The target is a DUF3291 domain-containing protein from unclassified Acidobacteriota.

Target sequence (residues cited without a prefix): MTHISATRLHVRSKLYFLQFQIYVLRCWLQLKRSKGFRGGILGGDAQGGAWTITLWDSDADMRAFRNSGAHRGAMPHLLNWCDEASYAHWTAEAPAIPSMEEAHQRVSTSGKISKVNHPSAAQAAGRTVSEGLPRVGLTLKPRA

Starting antibody Fv (heavy chain H: and light chain L:, each numbered sequentially): VH: QVQLQESGAEVMKPGASVKISCKATGYDYTYDVAEWVKQRPGHGLEWIGEIYSANGETYYNEKFKGKATFTADTSSNTAYMQLSSLTSEDSAVYYCARTRIRKTYWGQGTTLTVSS VL: DIELTQSPATLSVTPGDSVSLSCRASQSIYYLLHWYQQKSHESPRLLIKYANALESGIPSRFSGSGSGTDFTLSINSVETEDFGMYFCQQSRKRPRTFGGGTKLEIK

Predicted structure:
Amino acid sequence: MTHISATRLHVRSKLYFLQFQIYVLRCWLQLKRSKGFRGGILGGDAQGGAWTITLWDSDADMRAFRNSGAHRGAMPHLLNWCDEASYAHWTAEAPAIPSMEEAHQRVSTSGKISKVNHPSAAQAAGRTVSEGLPRVGLTLKPRA
Amino acid sequence: QVQLQESGAEVMKPGASVKISCKATGYDYTYDVAEWVKQRPGHGLEWIGEIYSANGETYYNEKFKGKATFTADTSSNTAYMQLSSLTSEDSAVYYCARTRIRKTYWGQGTTLTVSS
Amino acid sequence: DIELTQSPATLSVTPGDSVSLSCRASQSIYYLLHWYQQKSHESPRLLIKYANALESGIPSRFSGSGSGTDFTLSINSVETEDFGMYFCQQSRKRPRTFGGGTKLEIK
């Protein structure tokens, strides 16, 4: 079974955009070396939301990545940088990257809303995703 | 246990304004989205727009800009829609729908009749 | 605006029949299509959300399918309480739009 994580984050102001981009870069470098990482996508939607989809051998491998390194160091700051944060986790039989339509559907229909310190009205109402599908920006592969 | 109550039927003259209310009872909808829908006999349903209760942010169908104005009063759990410069084309049933965290409730509808 | 075209306009059936109602979008709405039932003098009732997810409390004889531009609501073994109007609605873009409806009536 392949474990899939899809996350959407929206940065609440241009003031935090550079810091967020540095976080993305550092987490991408960490991700490529993480045990059990099987591939992923970075993408964006028309409302400026940043999408991350990652594939894992196990839930434990995913949690180990999340709780270490640059990702762990960035977690407290995301509460202040973002006004929208949501995610979905699921499993699949094959280690294939889901379509952006499937990822959008998973987050919007059964996804969870993560706490942020300055929620948008949409976040507060429980609207977890934007209207439009995200576009793929970068495909992520593990190191050989 | 959860109810949306719209204001009662209205008969209005052309040129007047009317304000329709949509009150939620049974729990607190402080952070919901209120949507408004028009239905005329023999016509389908038309989405008028929506308002986010938390901050008053609104989105209007272009067809209804200048006609409809949304407000929300979180202390009374009531959303409002004002229709201005009424004409016979505004005669319809108006529904409110309120949604939070993927749960949507519909009001009973408000019948508006505009006649001379 | 995204136009939704429903067909047929009227569907006359006998209780126990199985039926399918069609909704076509003028452009792709992915899975963002919802189905409503409206009986005479009542407010709309959500049946299916996101093309195929059955709303809580709706009988399992209702189902939805499709994606992109072509969507279907199916009723397996129509019951007497199922007669009325059926509307599709898209939430991909503002303004939200509805189809013209299909009337399901007793033969």
């Amino acid at each position: 079974m392949t474990h899939i994580s899809a996350t959407r984050l929206h940065v609440r102001s241009k003031l935090y955009f550079l810091q967020f981009q540095i976080y993305v870069l550092r987490c991408w470098l960490q991700l490529k070396r993480s045990k059990g990482f099987r591939g992923g996508i970075l993408g964006g939607d028309a409302q400026g939301g940043a999408w991350t989809i990652t594939l894992w051998d196990s839930d434990a491998d995913m949690r180990a990545f999340r709780n270490s390194g640059a990702h762990r160091g960035a977690m407290p700051h995301l509460l202040n940088w973002c006004d929208e944060a949501s995610y979905a986790h699921w499993t699949a039989e094959a280690p294939a990257i889901p379509s952006m339509e499937e990822a959008h559907q998973r987050v919007s229909t059964s996804g969870k809303i993560s706490k942020v310190n300055h929620p948008s009205a949409a976040q507060a109402a429980g609207r977890t995703v934007s209207e439009g599908l995200p576009r793929v920006g970068l495909t992520l592969k593990p190191r050989a | 246990q959860v109810q949306l109550q719209e204001s009662g039927a209205e008969v209005m003259k052309p040129g007047a304004s009317v304000k329709i209310s949509c009150k939620a009872t049974g729990y607190d909808y402080t952070y919901d989205v209120a949507e408004w829908v028009k239905q005329r006999p023999g016509h389908g349903l038309e989405w008028i727009g929506e308002i986010y209760s938390a901050n008053g942010e609104t989105y209007y169908n272009e067809k209804f800009k200048g006609k409809a104005t949304f407000t929300a009063d979180t202390s009374s759990n009531t959303a409002y829609m004002q229709l201005s410069s009424l004409t016979s084309e505004d005669s319809a049933v108006y529904y409110c729908a309120r949604t939070r965290i993927r749960k949507t409730y519909w009001g009973q509808g408000t019948t508006l009749t505009v006649s001379s | 605006d995204i136009e939704l075209t429903q067909s047929p306009a009227t569907l006359s059936v006998t209780p126990g029949d199985s039926v399918s109602l069609s909704c076509r979008a003028s452009q792709s709405i992915y899975y963002l299509l919802h189905w409503y039932q409206q009986k005479s003098h009542e407010s709309p009732r959500l049946l299916i959300k996101y093309a195929n997810a059955l709303e809580s409390g709706i009988p399992s004889r209702f189902s939805g399918s499709g994606s992109g531009t072509d969507f279907t609501l199916s009723i397996n073994s129509v019951e007497t309480e199922d007669f009325g109007m059926y509307f599709c609605q898209q939430s991909r873009k503002r303004p939200r739009t509805f189809g013209g409806g299909t009337k399901l009536e007793i033969k």

Every structure and every gain, loss or neutral effect described here is computed rather than measured.

## Step 1: H:T99E

H:T99, in CDR-H3, has no consistent contact with the target. Replacing it with glutamate is predicted to be advantageous, and the variant becomes the incumbent, the best design so far. H:E99 forms a salt bridge with the loop residue R127, which already pairs with H:E50. Added negative charge probably suits this arginine, especially with the like charges of L:R94 and L:R96 nearby.

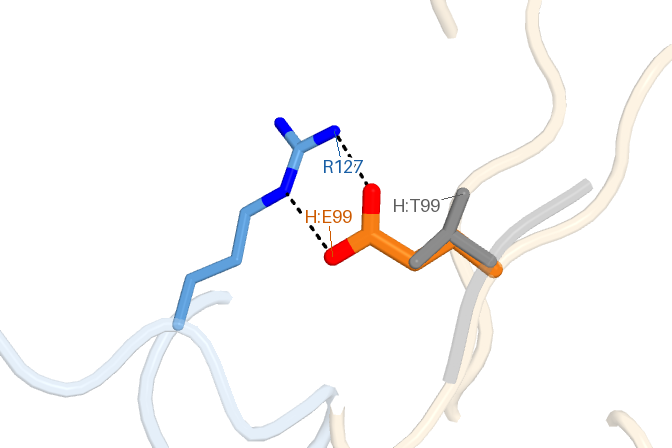
H:T99E beside R127, with the old side chain gray, the new one orange and the target blue. Each close-up shows one of several predicted models, with close polar atoms joined by dashes; only those that persist from model to model count as bonds in the text.

## Step 2: H:R102Q

H:R102 hydrogen-bonds to the backbone of V107, S108, T109 and G111 and packs against T109 and S110. The edit is predicted to be damaging and is dropped. Glutamine keeps only the bond to S108. A long, positive side chain likely suits the backbone carbonyls at this helix end better than a shorter, neutral one.

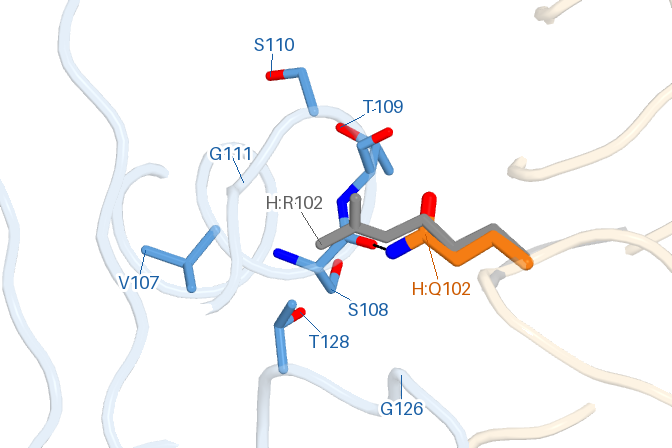
H:R102Q with V107 through G111, G126 and T128.

## Step 3: H:I101K

H:I101 meets A125 through a hydrogen bond between backbones. Lysine is predicted to be tolerated, with no clear gain, so the incumbent stays. The bond persists, presumably because it needs no particular side chain, although H:R102 loses some contact with T109 and S110.

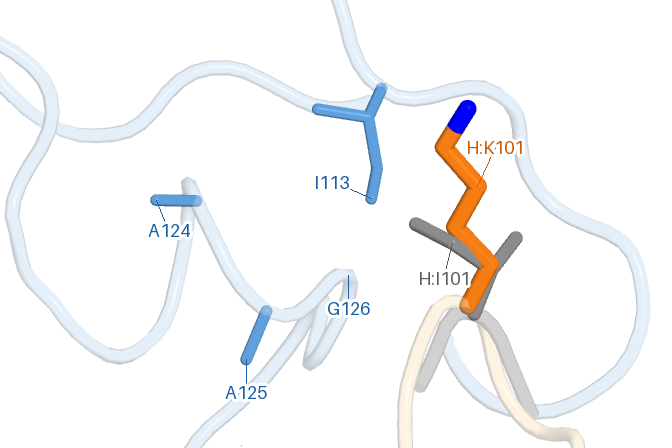
H:I101K with I113, A124, A125 and G126.

## Step 4: L:Y50L

L:Y50, in CDR-L2, rests against T109. Leucine here is predicted to be damaging and is not kept. It packs against both S108 and T109, while H:R102 shifts its contacts toward S108, losing its bond to T109 and its packing on S110. A branched, nonpolar group may fit this polar helix surface less well than a flat ring.

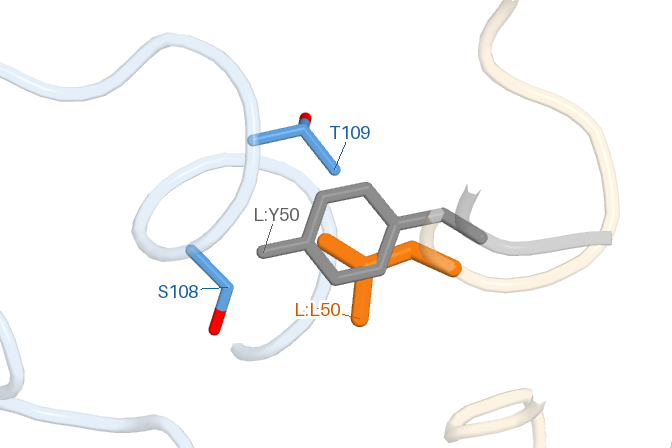
L:Y50L with S108 and T109.

## Step 5: H:R100L+H:I101K+H:R102K+L:Y31H

H:R100 grazes A124 and A125, H:I101 bonds to the A125 backbone, and H:R102 engages V107 through G111. L:Y31 packs against E101, H104 and Q105 and hydrogen-bonds to H104, Q105 and S108. Together, the edits are predicted to be advantageous, and all enter the incumbent.

H:L100 packs on A125, H:K101 retains the backbone bond, and H:K102 bonds to the S108 backbone and T128. L:H31 lies against H104, Q105 and T109 and bonds to S108. Leucine plausibly suits the alanine surface, and lysine preserves the charge that glutamine removed at H:102, but no single edit can be credited.

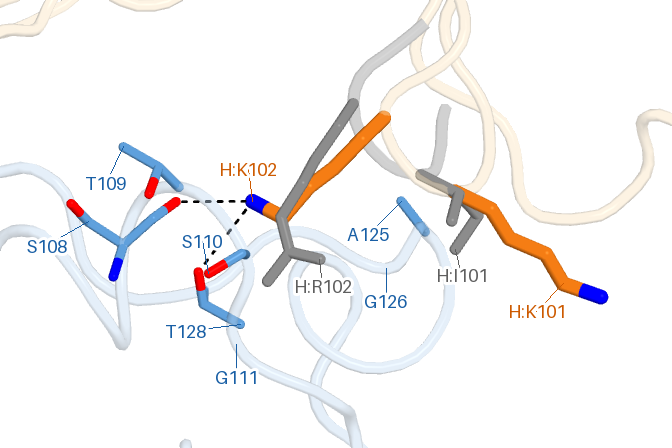
H:R102K and H:I101K with S108 through G111, A125, G126 and T128.

## Step 6: H:Y52A+H:E57L+L:Y50F+L:R92I

H:Y52 covers A121, A122, A125 and R127 and hydrogen-bonds to R127, while L:Y50 touches T109. H:E57 only brushes A121, as L:R92 does S130 through G132. The combination is predicted to be strongly damaging and is discarded. The model cannot place the variant reliably. Removing the broad H:Y52 contact is a plausible cause, though the effects cannot be separated.

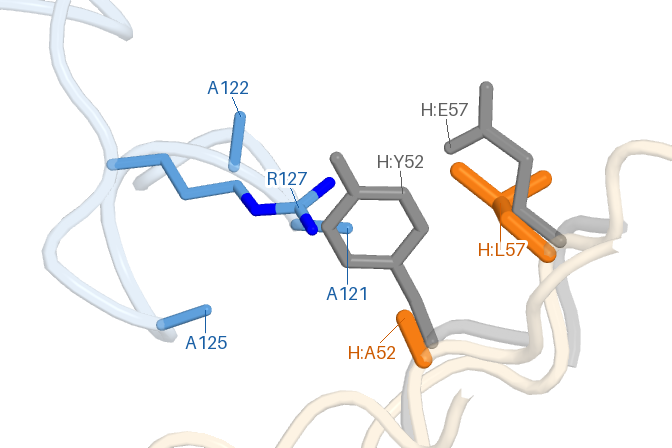
H:Y52A and H:E57L laid onto the earlier design's pose, with A121, A122, A125 and R127.

## Step 7: H:E99T+H:K102N+L:H31Y+L:L32N

H:E99 pairs with R127, H:K102 bonds to S108 and T128, L:H31 contacts H104, Q105, S108 and T109, and L:L32 packs on S130. This set is predicted to be severely damaging, leaving the incumbent unchanged. No dependable binding arrangement emerges. Losing the charges at H:99 and H:102 may contribute, as steps 1 and 2 suggest.

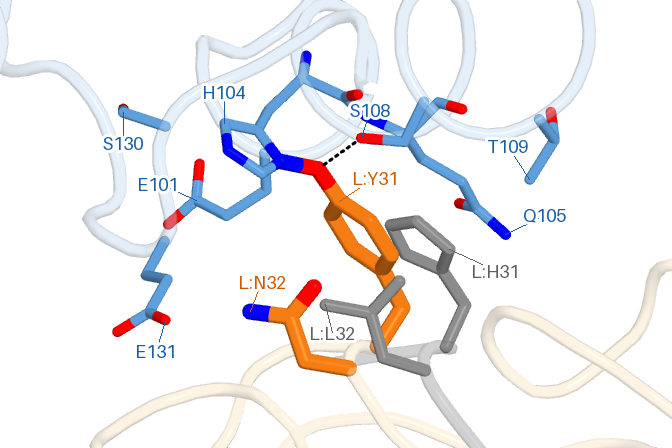
L:H31Y and L:L32N with H104, Q105, S108, T109 and S130.

## Step 8: L:Y50H

L:Y50 still packs against T109. Histidine is predicted to be advantageous and is carried forward. It keeps that contact, while L:R92 gains a backbone hydrogen bond with S130 and L:K93 packs on E131. L:H31 loses its contacts with H104 and S108. A compact, polar ring may let the light chain settle against the target loop in a way that neither tyrosine nor leucine does.

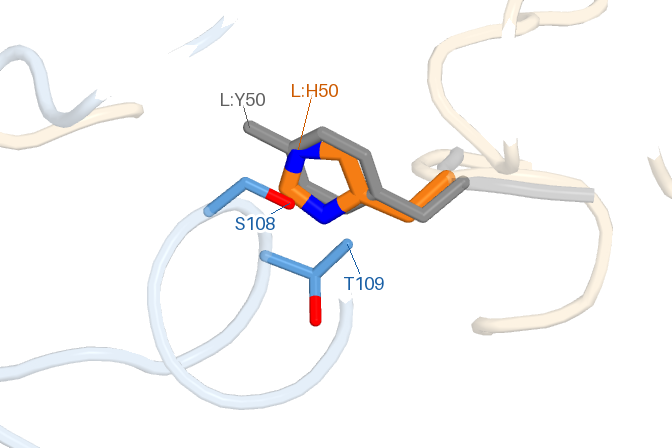
L:Y50H with S108 and T109.

## Step 9: H:V33A+H:N55D+L:L32I+L:R92L

H:V33 packs on R127, H:N55 barely reaches A121, and L:L32 rests on S130. L:R92 hydrogen-bonds to S130 and E131 and packs against the latter. Changing them together is predicted to be strongly damaging, and the variant is set aside. Its placement on the target is uncertain. Poorer packing around R127 and lost positive charge near E131 are possible, untested explanations.

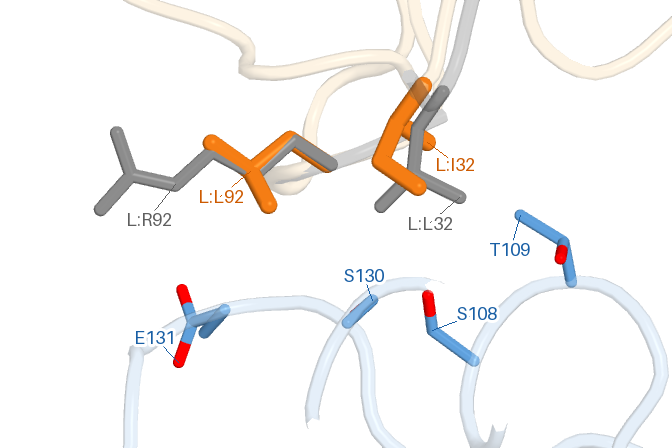
L:R92L and L:L32I laid onto the earlier design's pose, with S108, T109, S130 and E131.

## Step 10: L:Y30W

L:Y30, in CDR-L1, lies against H104, G132 and L133. Tryptophan is predicted to be highly damaging, so tyrosine remains. The larger ring keeps H104 and L133 and trades G132 for E101, while H:K102 gains a bond to the T109 backbone. These modest shifts do not explain so large a penalty.

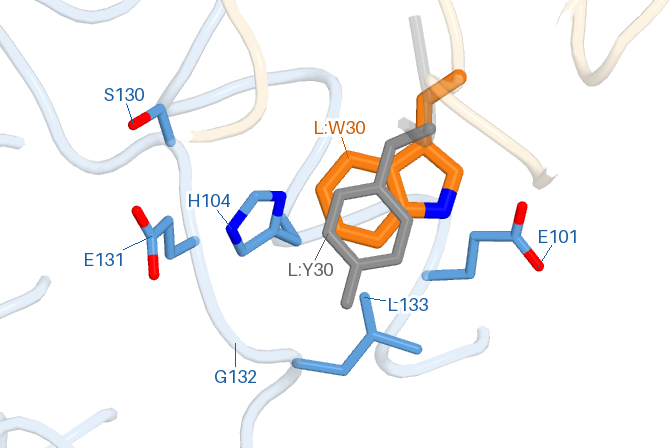
L:Y30W with E101, H104, G132 and L133.

## Step 11: L:L32Y

L:L32 packs on S130. The edit is predicted to be strongly damaging and is rejected. Tyrosine adds a hydrogen bond to H104 and packing on H104 and S108, and L:H31 regains its contacts with both. However, L:Y30 loses H104, and the S130 and E131 contacts gained in step 8 disappear. The bulkier side chain may push the light chain away from the target loop.

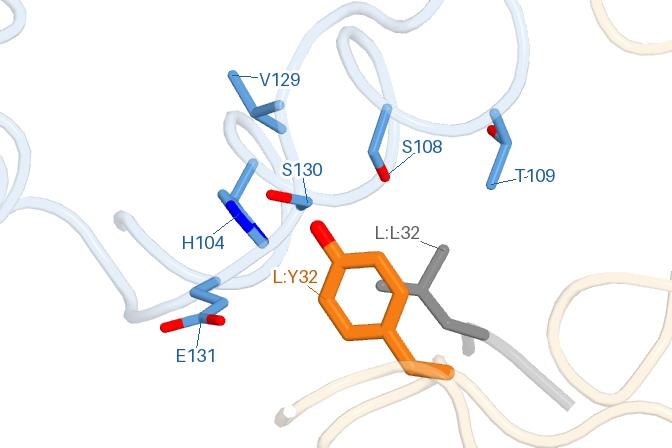
L:L32Y with H104, S108, S130 and E131.

## Step 12: H:Y31L+H:E50M+L:Y30H+L:H31W

H:Y31 packs on A124, and H:E50 forms a salt bridge with R127. L:Y30 touches H104, G132 and L133, and L:H31 touches Q105. Jointly, the edits are predicted to be severely damaging, and none is retained. The modelled complex is too uncertain to assign contacts. Depriving R127 of an acidic partner may matter, but that change is not isolated.

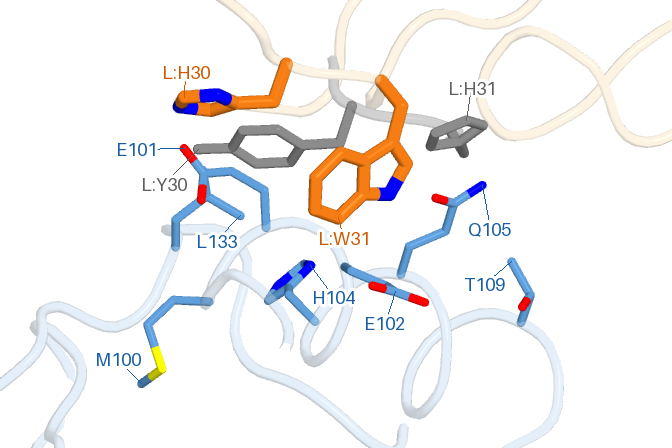
L:H31W and L:Y30H with E101, H104, Q105 and L133.

## Step 13: H:E99Q

H:E99 packs against R127 and forms a salt bridge with it. Glutamine is predicted to be damaging, and glutamate stays. Only a hydrogen bond to R127 remains, and H:K102 loses its packing on T128. Since glutamine is similar in size, and neutral threonine also fares worse than glutamate, the charge itself probably matters.

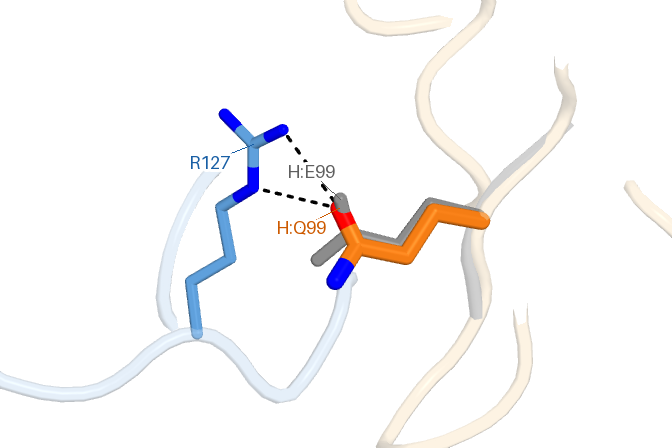
H:E99Q with R127.

## Step 14: H:K101S

H:K101 bonds to A125, backbone to backbone. Serine is predicted to be tolerated but does not displace the incumbent. The bond survives, although H:E99 no longer packs on R127. The similar results for isoleucine, lysine and serine suggest that this position contributes mainly through its backbone.

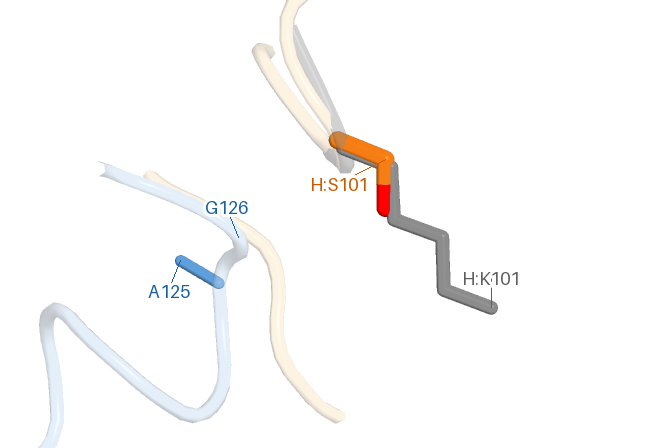
H:K101S with A125 and G126.

## The resulting design

The best design is the incumbent from step 8, carrying H:T99E+H:R100L+H:I101K+H:R102K+L:Y31H+L:Y50H. It is predicted to be far better than the start, and its interface is modelled with confidence.

Its sequence: VH: QVQLQESGAEVMKPGASVKISCKATGYDYTYDVAEWVKQRPGHGLEWIGEIYSANGETYYNEKFKGKATFTADTSSNTAYMQLSSLTSEDSAVYYCARELKKKTYWGQGTTLTVSS VL: DIELTQSPATLSVTPGDSVSLSCRASQSIYHLLHWYQQKSHESPRLLIKHANALESGIPSRFSGSGSGTDFTLSINSVETEDFGMYFCQQSRKRPRTFGGGTKLEIK

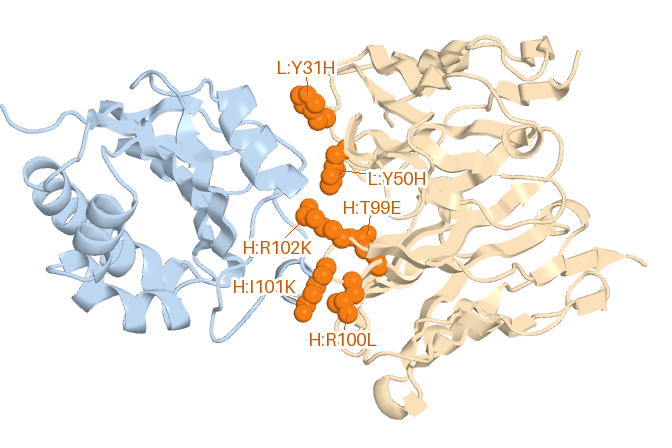
The whole final complex, with the target pale blue, the binder pale orange and side chains that differ from the start as orange spheres.

## What the predictions favor

The predictions favor an acidic pocket for R127, formed by H:E35, H:E50 and H:E99 and flanked by H:V33 and H:Y52. The evidence is most direct for the charge at H:99. H:Y52, H:Y31 and H:L100 cover the alanine-rich helix from A121 to A125 with aromatic or nonpolar surface, though none is tested alone. H:101 supplies a backbone bond and accepts varied side chains, whereas H:102 appears to need a long, positive one near the S108 backbone.

On the light chain, the preferred residues are histidine at L:50 against T109, tyrosine at L:30 against H104, G132 and L133, and leucine at L:32 against S130. L:H31 meets Q105, while L:R92 and L:K93 engage the loop at S130 and E131.

The models argue against neutralizing H:99 or H:102, placing leucine at L:50, or enlarging L:30 or L:32, even where the larger residue makes new contacts.